The target was an HTH iclR-type domain-containing protein from bacteria.

Target sequence: MSGAAVARVLNSLQEEGGLMGTDIAALTDVSKTTVHRWLTGKAAPQPKSELIISDLNYVVQKLRDYYKPENIRLWLHSRHPQLNGERAIDLIHENRTDEVLTIIARLDADAFV

Starting minibinder sequence: EKKIKLKEKSETELVAYYGNREFIFKKSDVEKLKDGDYLVVEPNIFLYLKDGKDEYSIIEERKQ

Predicted complex (target, then binder):
Amino acid sequence: MSGAAVARVLNSLQEEGGLMGTDIAALTDVSKTTVHRWLTGKAAPQPKSELIISDLNYVVQKLRDYYKPENIRLWLHSRHPQLNGERAIDLIHENRTDEVLTIIARLDADAFV
Amino acid sequence: EKKIKLKEKSETELVAYYGNREFIFKKSDVEKLKDGDYLVVEPNIFLYLKDGKDEYSIIEERKQ
Repeated sequence: MSGAAVARVLNSLQEEGGLMGTDIAALTDVSKTTVHRWLTGKAAPQPKSELIISDLNYVVQKLRDYYKPENIRLWLHSRHPQLNGERAIDLIHENRTDEVLTIIARLDADAFV
Repeated sequence: EKKIKLKEKSETELVAYYGNREFIFKKSDVEKLKDGDYLVVEPNIFLYLKDGKDEYSIIEERKQ
């Protein structure tokens, strides 16, 4: 992914997912300064970080059907009974995004009355 | 946000009343909460453990 493409995804995470630079830094195990450099195109994420950012963006895009940006951030940082009480953001960090997507699919089912 | 008390419903479940609604929680899920944590109850409803206190609140997102 090009530096400009990464910067666009990171901006989308902030605008559409309510995520702050500190959230992205914690998720990718880097400094807030490093995230700033990604946002301004002055550095590119390592491949590991790029995969995590891509996974997070996919999750955020799925959650937009249900939540405003600030509530997406809240949902990601909340503990989920369907995830054995773990936070969704932690699973994304652990390369377990498929489990998070599974419970998002259940939101569609729970919306049917 | 409304402060609530969690009451025992069974060996494995707690209950809280918020307005005229009943919310049921697994004890195991509530026990995992740390100060400042939220637990998803429904798509727009979260259980919050108040930071630095042993107090619970229901957070409901209102539509505009």

All structures and outcomes below were predicted rather than measured, and real binding may differ.

## Mutant 1

The binder substitutions D37->G/V40->I left predicted affinity essentially unchanged, so the starting design remained the running best. Within strand 3, glycine gave up the salt bridge to target R79, while I40 kept the valine's contacts with target R79 and H80 and added packing against W75. Binder Q64 also reached target Y67. These gains may have offset the loss.

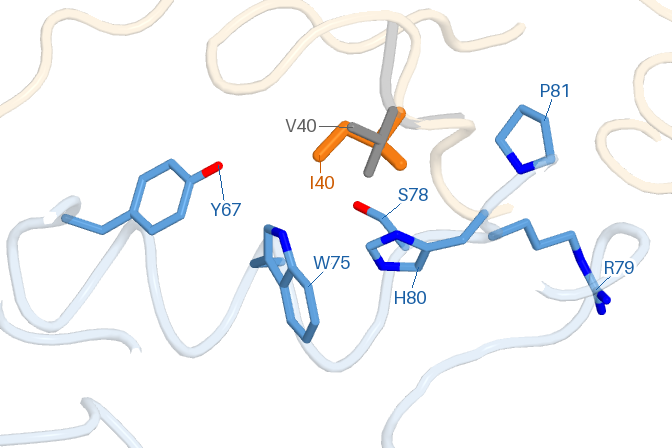
V40->I near target W75, R79 and H80, with the old side chain in gray, the new one in orange and target residues in blue. Throughout, dashed lines are the polar contacts of just the one model drawn; the text follows the consensus of the predictions, so the two can differ.

## Mutant 2

D37->N/L39->K was inferior by the score. Binder L39 had rested against target R79 and P81, but the mutant could not be placed reliably. Removing an acid and adding a lysine beside an arginine probably made the charges less compatible.

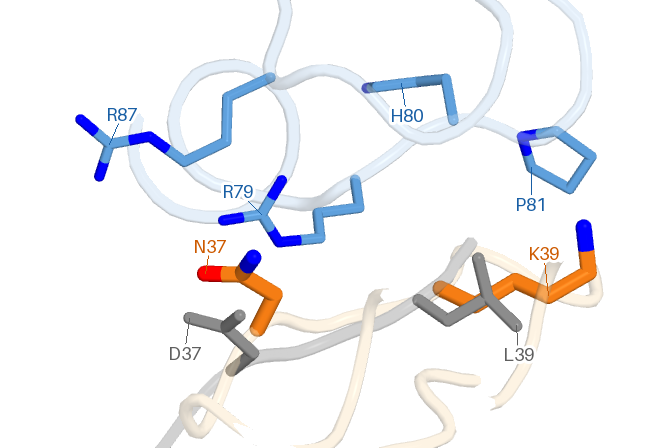
D37->N/L39->K overlaid on the earlier pose, near target R79 and P81.

## Mutant 3

Predicted affinity decreased with L33->I. This loop leucine had packed against target R79, and its isomer left the binding mode uncertain. Since the two are similarly hydrophobic, shape probably mattered, isoleucine branching closer to the backbone.

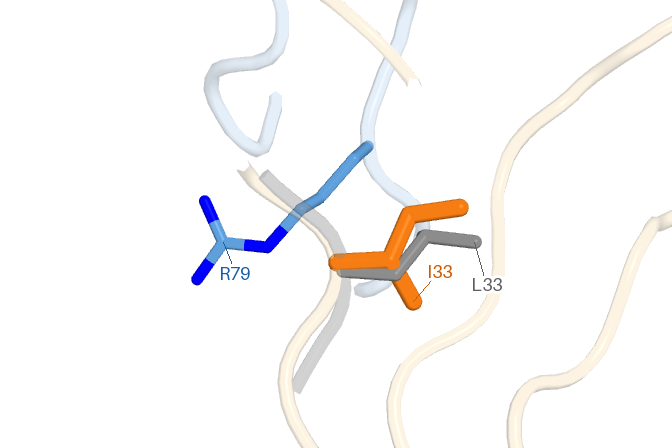
L33->I beside target R79.

## Mutant 4

L39->A/F46->Y lowered predicted affinity. Alanine shortened a side chain that had met target R79 and P81, while tyrosine added a hydroxyl to a strand 4 ring that had lain against target L74 and S78. No dependable complex emerged, and either lost packing or a poorly accommodated polar group could have been responsible.

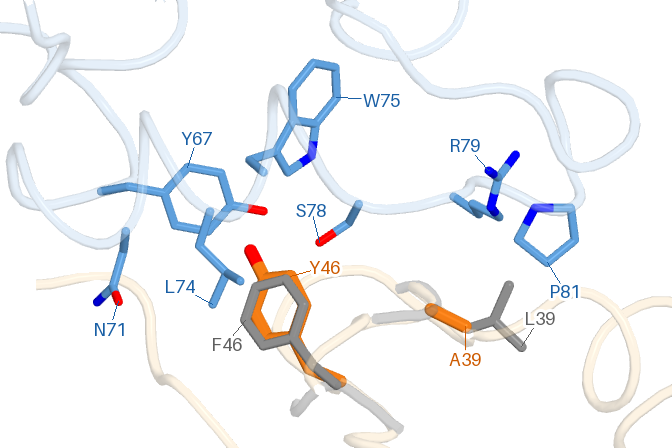
L39->A/F46->Y with target L74, S78, R79 and P81.

## Mutant 5

By the score, L33->F/D37->N was inferior to the running best. Both original residues had engaged target R79, through packing and a salt bridge respectively. With a bulky ring and a neutral amide in their places, the binder's position became uncertain.

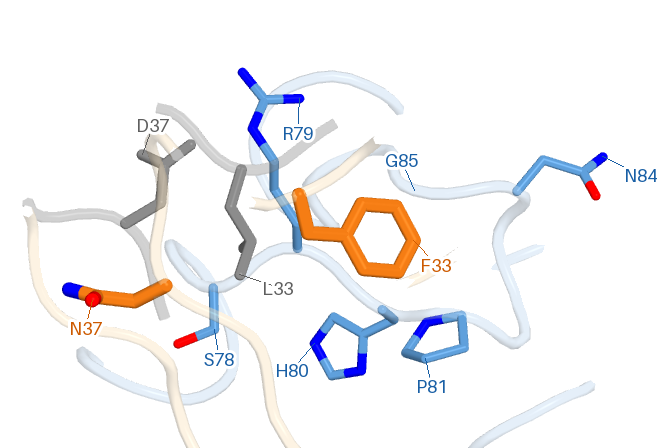
L33->F/D37->N around target R79 and its neighbours.

## Mutant 6

With Y38->K/V40->P, predicted affinity fell. Both positions had formed backbone hydrogen bonds with the backbone of target R79, and Y38 had also covered target L74 and S78. Proline lacks an amide hydrogen and lysine brings charge to a packing site, either of which might explain why no convincing complex was found.

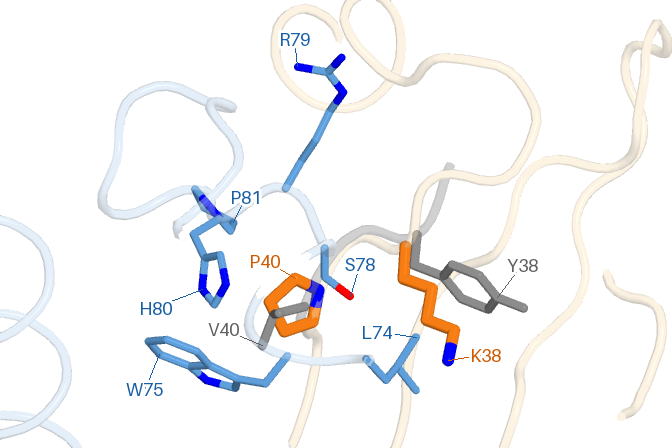
Y38->K/V40->P overlaid on the earlier pose, near target L74, S78, R79 and H80.

## Mutant 7

D37->N alone was inferior by the score. The amide could not preserve the salt bridge to target R79, and the pose became unreliable. This suggested that the charge was useful, although glycine had been tolerated alongside V40->I, so the bridge was apparently not indispensable.

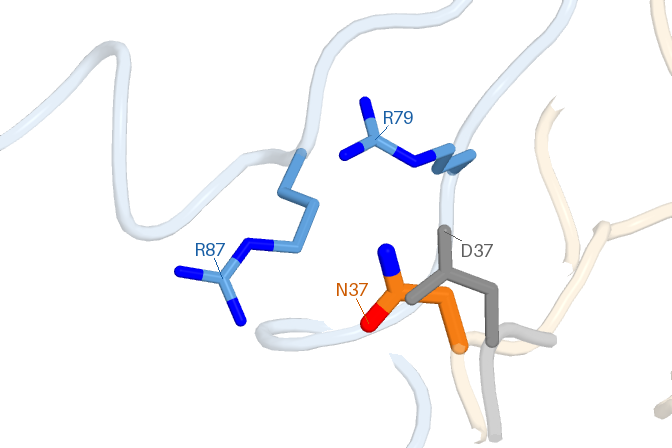
D37->N with target R79 and R87.

## Mutant 8

K34->S/N44->Y increased predicted affinity and became the running best. Serine removed a positive charge from a loop near target R79 and made no lasting contact itself. In strand 4, where N44 had only grazed target Y67, Y44 packed against target Y66 and Y67 and hydrogen-bonded to the Y66 backbone. Reduced repulsion, aromatic packing or both may have helped.

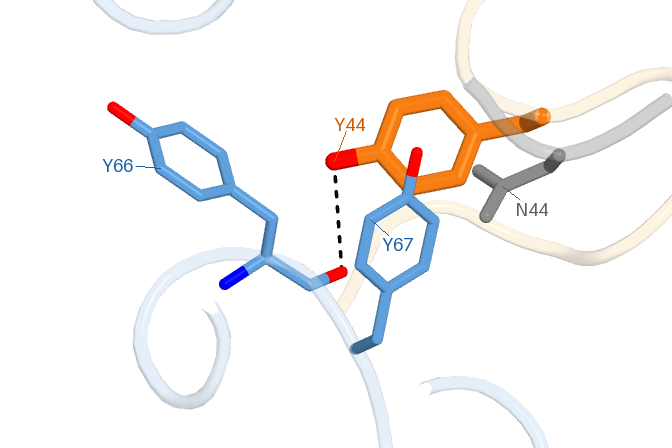
N44->Y beside target Y66 and Y67.

## Mutant 9

P43->V/Q64->D was far inferior to the new running best by the score. Binder P43 had contacted target Y67 and L107, while the terminal Q64 had lain along target Y66, Y67 and K68, hydrogen-bonding to the Y67 backbone. The mutant lacked a trustworthy pose, perhaps because both contacts with Y67 were disturbed at once.

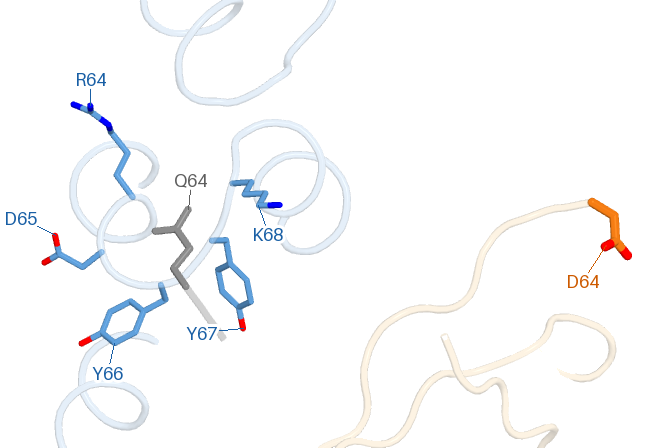
Q64->D overlaid on the earlier pose, near target Y66, Y67 and K68.

## Mutant 10

Predicted affinity dropped sharply with K3->E/Y38->L. Binder K3 had made no persistent target contact, whereas Y38 had packed against target L74 and S78. Without a reliable complex, the effect of the charge reversal could not be separated from that of losing the ring.

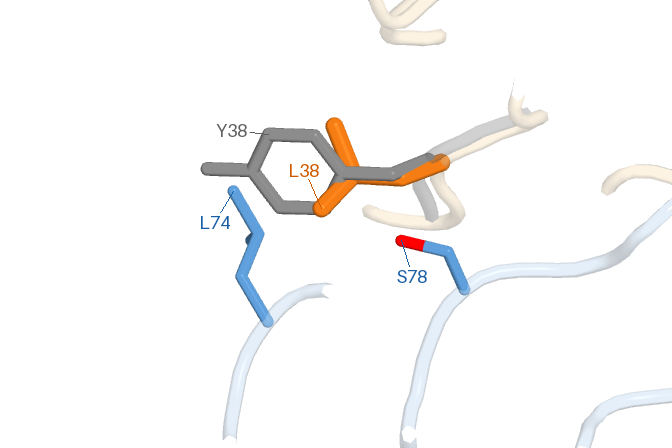
Y38->L near target L74 and S78.

## Mutant 11

P43->D/E61->P was superior by the score, and both loop substitutions were carried forward. D43 hydrogen-bonded to target Y67, replacing the proline's backbone bond to that residue and its packing on target L107. Where E61 had simply touched target N71, P61 packed against Y67 and N71 and made a backbone hydrogen bond to N71, possibly helped by its rigidity.

The binder also shifted, bringing its I45 onto target L74. Binder K32 lost contact with target G85, and Y44 lost its bond to target Y66 and its packing on Y67.

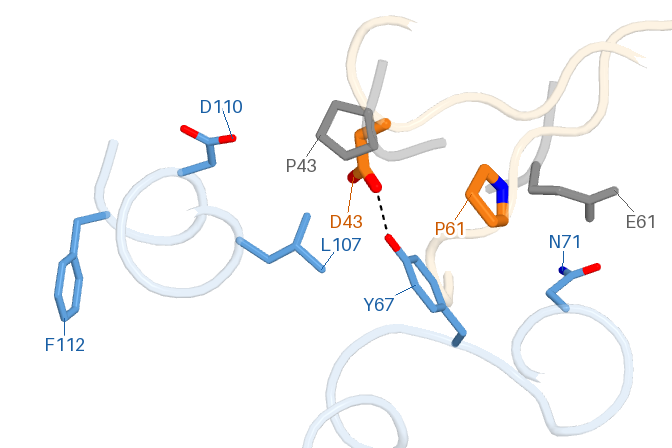
P43->D/E61->P with target Y67, N71 and L107.

## Mutant 12

Y38->L alone greatly increased predicted affinity and joined the running best. Leucine retained the backbone bond to target R79 and the packing on L74 and S78, and additionally reached H77. A compact aliphatic side chain apparently fitted this helix well. The contrast with mutant 10 could reflect either the absence of K3->E or the intervening substitutions and shift in pose.

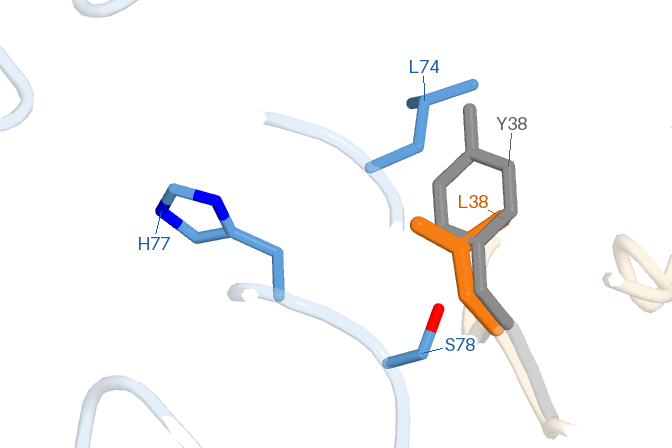
Y38->L against target L74, H77 and S78.

## Mutant 13

E55->Y proved markedly inferior by the score. Neither side chain at this strand 5 position made steady contact with the target, yet the hydrogen bonds from binder K32 to target N84 and from binder D43 to target Y67 disappeared. Local contacts did not explain this effect.

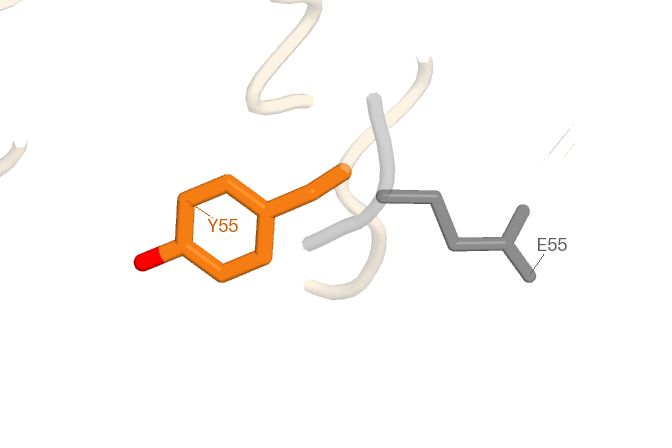
E55->Y, with no target residue close enough to draw.

## Mutant 14

A large decrease in predicted affinity followed D37->E/D43->P. The aspartates had bonded to target R79 and Y67 respectively, and without them the binder could not be docked with confidence. Glutamate kept the charge but may have been too long, while proline, acceptable earlier, may not have suited the shifted pose.

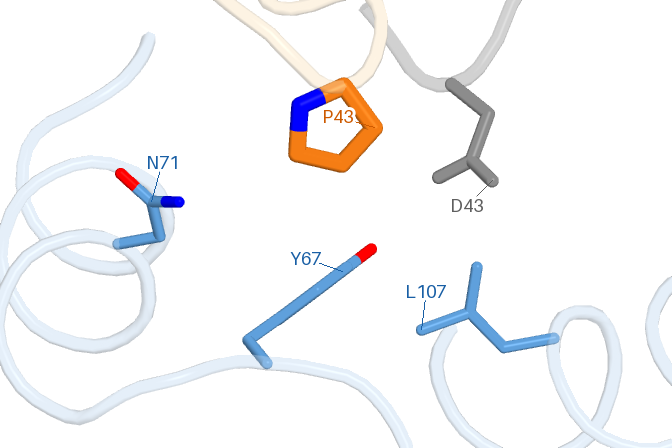
D43->P overlaid on the earlier pose, near target Y67, N71 and L107.

## Mutant 15

E22->R/E60->F was much inferior by the score. Binder E22, in strand 2, had no stable target contact, and the loop residue E60 only brushed target N71. Such sparse contacts did not explain why the binding mode became uncertain.

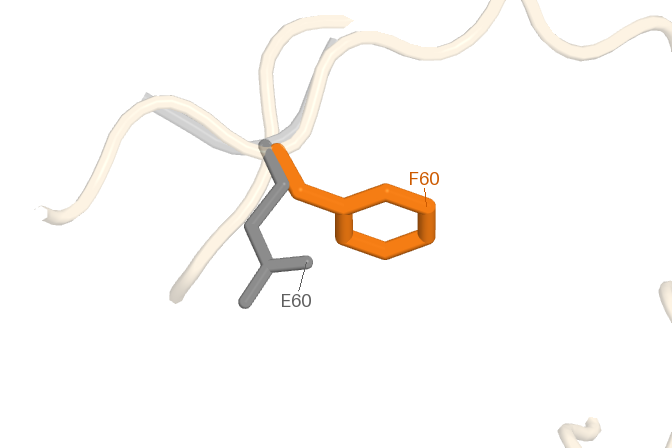
E60->F, with no target residue within drawing distance.

## Mutant 16

L33->A strongly reduced predicted affinity. The leucine by now only skimmed target R79, but its truncation also cost the hydrogen bonds to target N84 and Y67. Together with the earlier isoleucine and phenylalanine mutants, this suggested that L33 supported the binder's own loop.

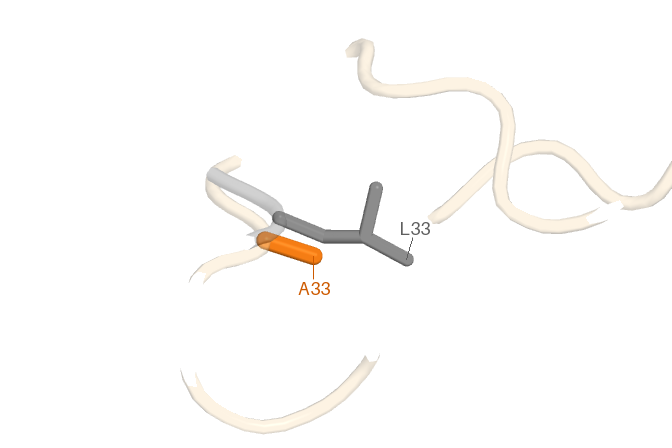
L33->A, with the old binder overlaid on the new pose and no target residue near enough to show.

## Mutant 17

The score placed D35->S/E60->F far below the running best. Binder position 35 still made no steady contact, and F60 hardly met target N71. Binder L33 and R62 gained packing on target R79 and Y66 respectively, which apparently did not compensate for losing the R79 salt bridge and the hydrogen bonds to target N84 and Y67.

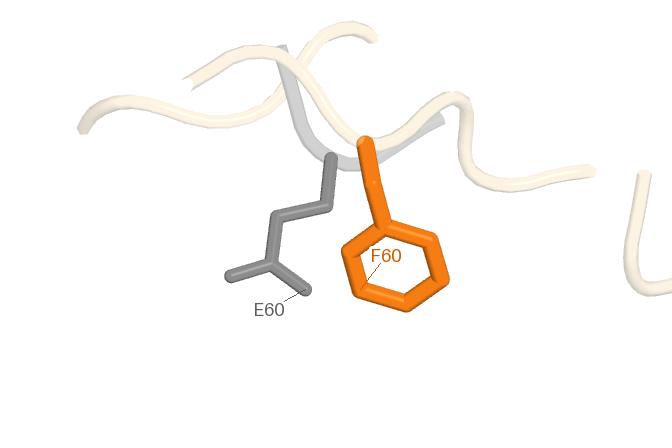
E60->F, without any target residue in range.

## Mutant 18

Predicted affinity decreased steeply with E55->Y/E60->F. F60 now packed against target N71 and L74, but the salt bridge to target R79 and the bond to N84 were lost. Binder D43 exchanged its hydrogen bond to target Y67 for one through its backbone, touched target L107 and approached the like-charged D110. The added packing seemingly did not repay these polar costs.

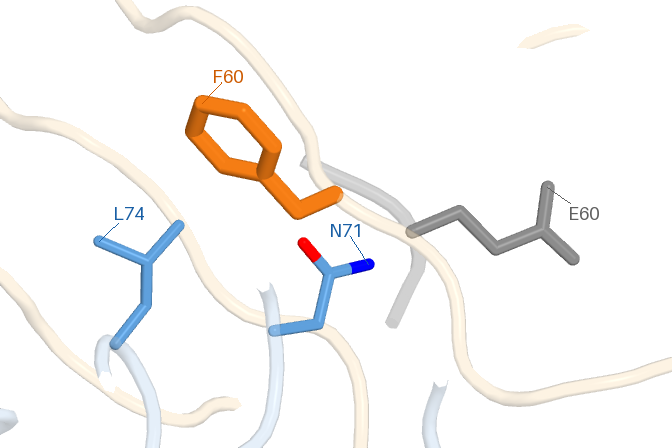
E60->F beside target N71 and L74.

## The final design and the target's preferences

Mutant 12 was the best overall, far superior to the starting design by the score. It carried K34->S/Y38->L/P43->D/N44->Y/E61->P.

Final sequence: EKKIKLKEKSETELVAYYGNREFIFKKSDVEKLSDGDLLVVEDYIFLYLKDGKDEYSIIEPRKQ

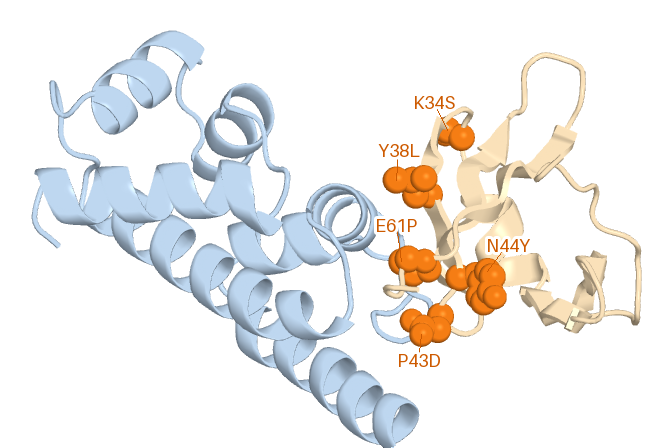
The final complex, with the target in pale blue, the binder in pale orange and side chains that differ from the start as orange spheres.

The predictions favored a binder strand paired with the backbone of target R79 through positions 38 and 40, with aspartate at 37 to meet the arginine's charge. Aliphatic side chains suited this strand: L38 against target L74, H77 and S78, L39 against R79 and P81, and V40 against H80. On one flank, binder D29 and K32 held target P81 and N84, while binder I45 and I59 added hydrophobic cover for target L74.

Around target Y66, Y67 and N71, the favored arrangement combined a hydrogen-bonding aspartate at binder position 43 with proline at 61, followed by packing from R62 and K63. D43 and P61 were supported only as a pair, as were S34 and Y44.

The predictions disfavored asparagine at 37, tyrosine at 55 and every tested replacement of L33. Lysine at 39, proline at 40 and phenylalanine at 60 appeared only in inferior double mutants and thus remained suspect. Above all, extra packing was generally a poor exchange when the polar bonds to target R79, N84 and Y67 were lost together.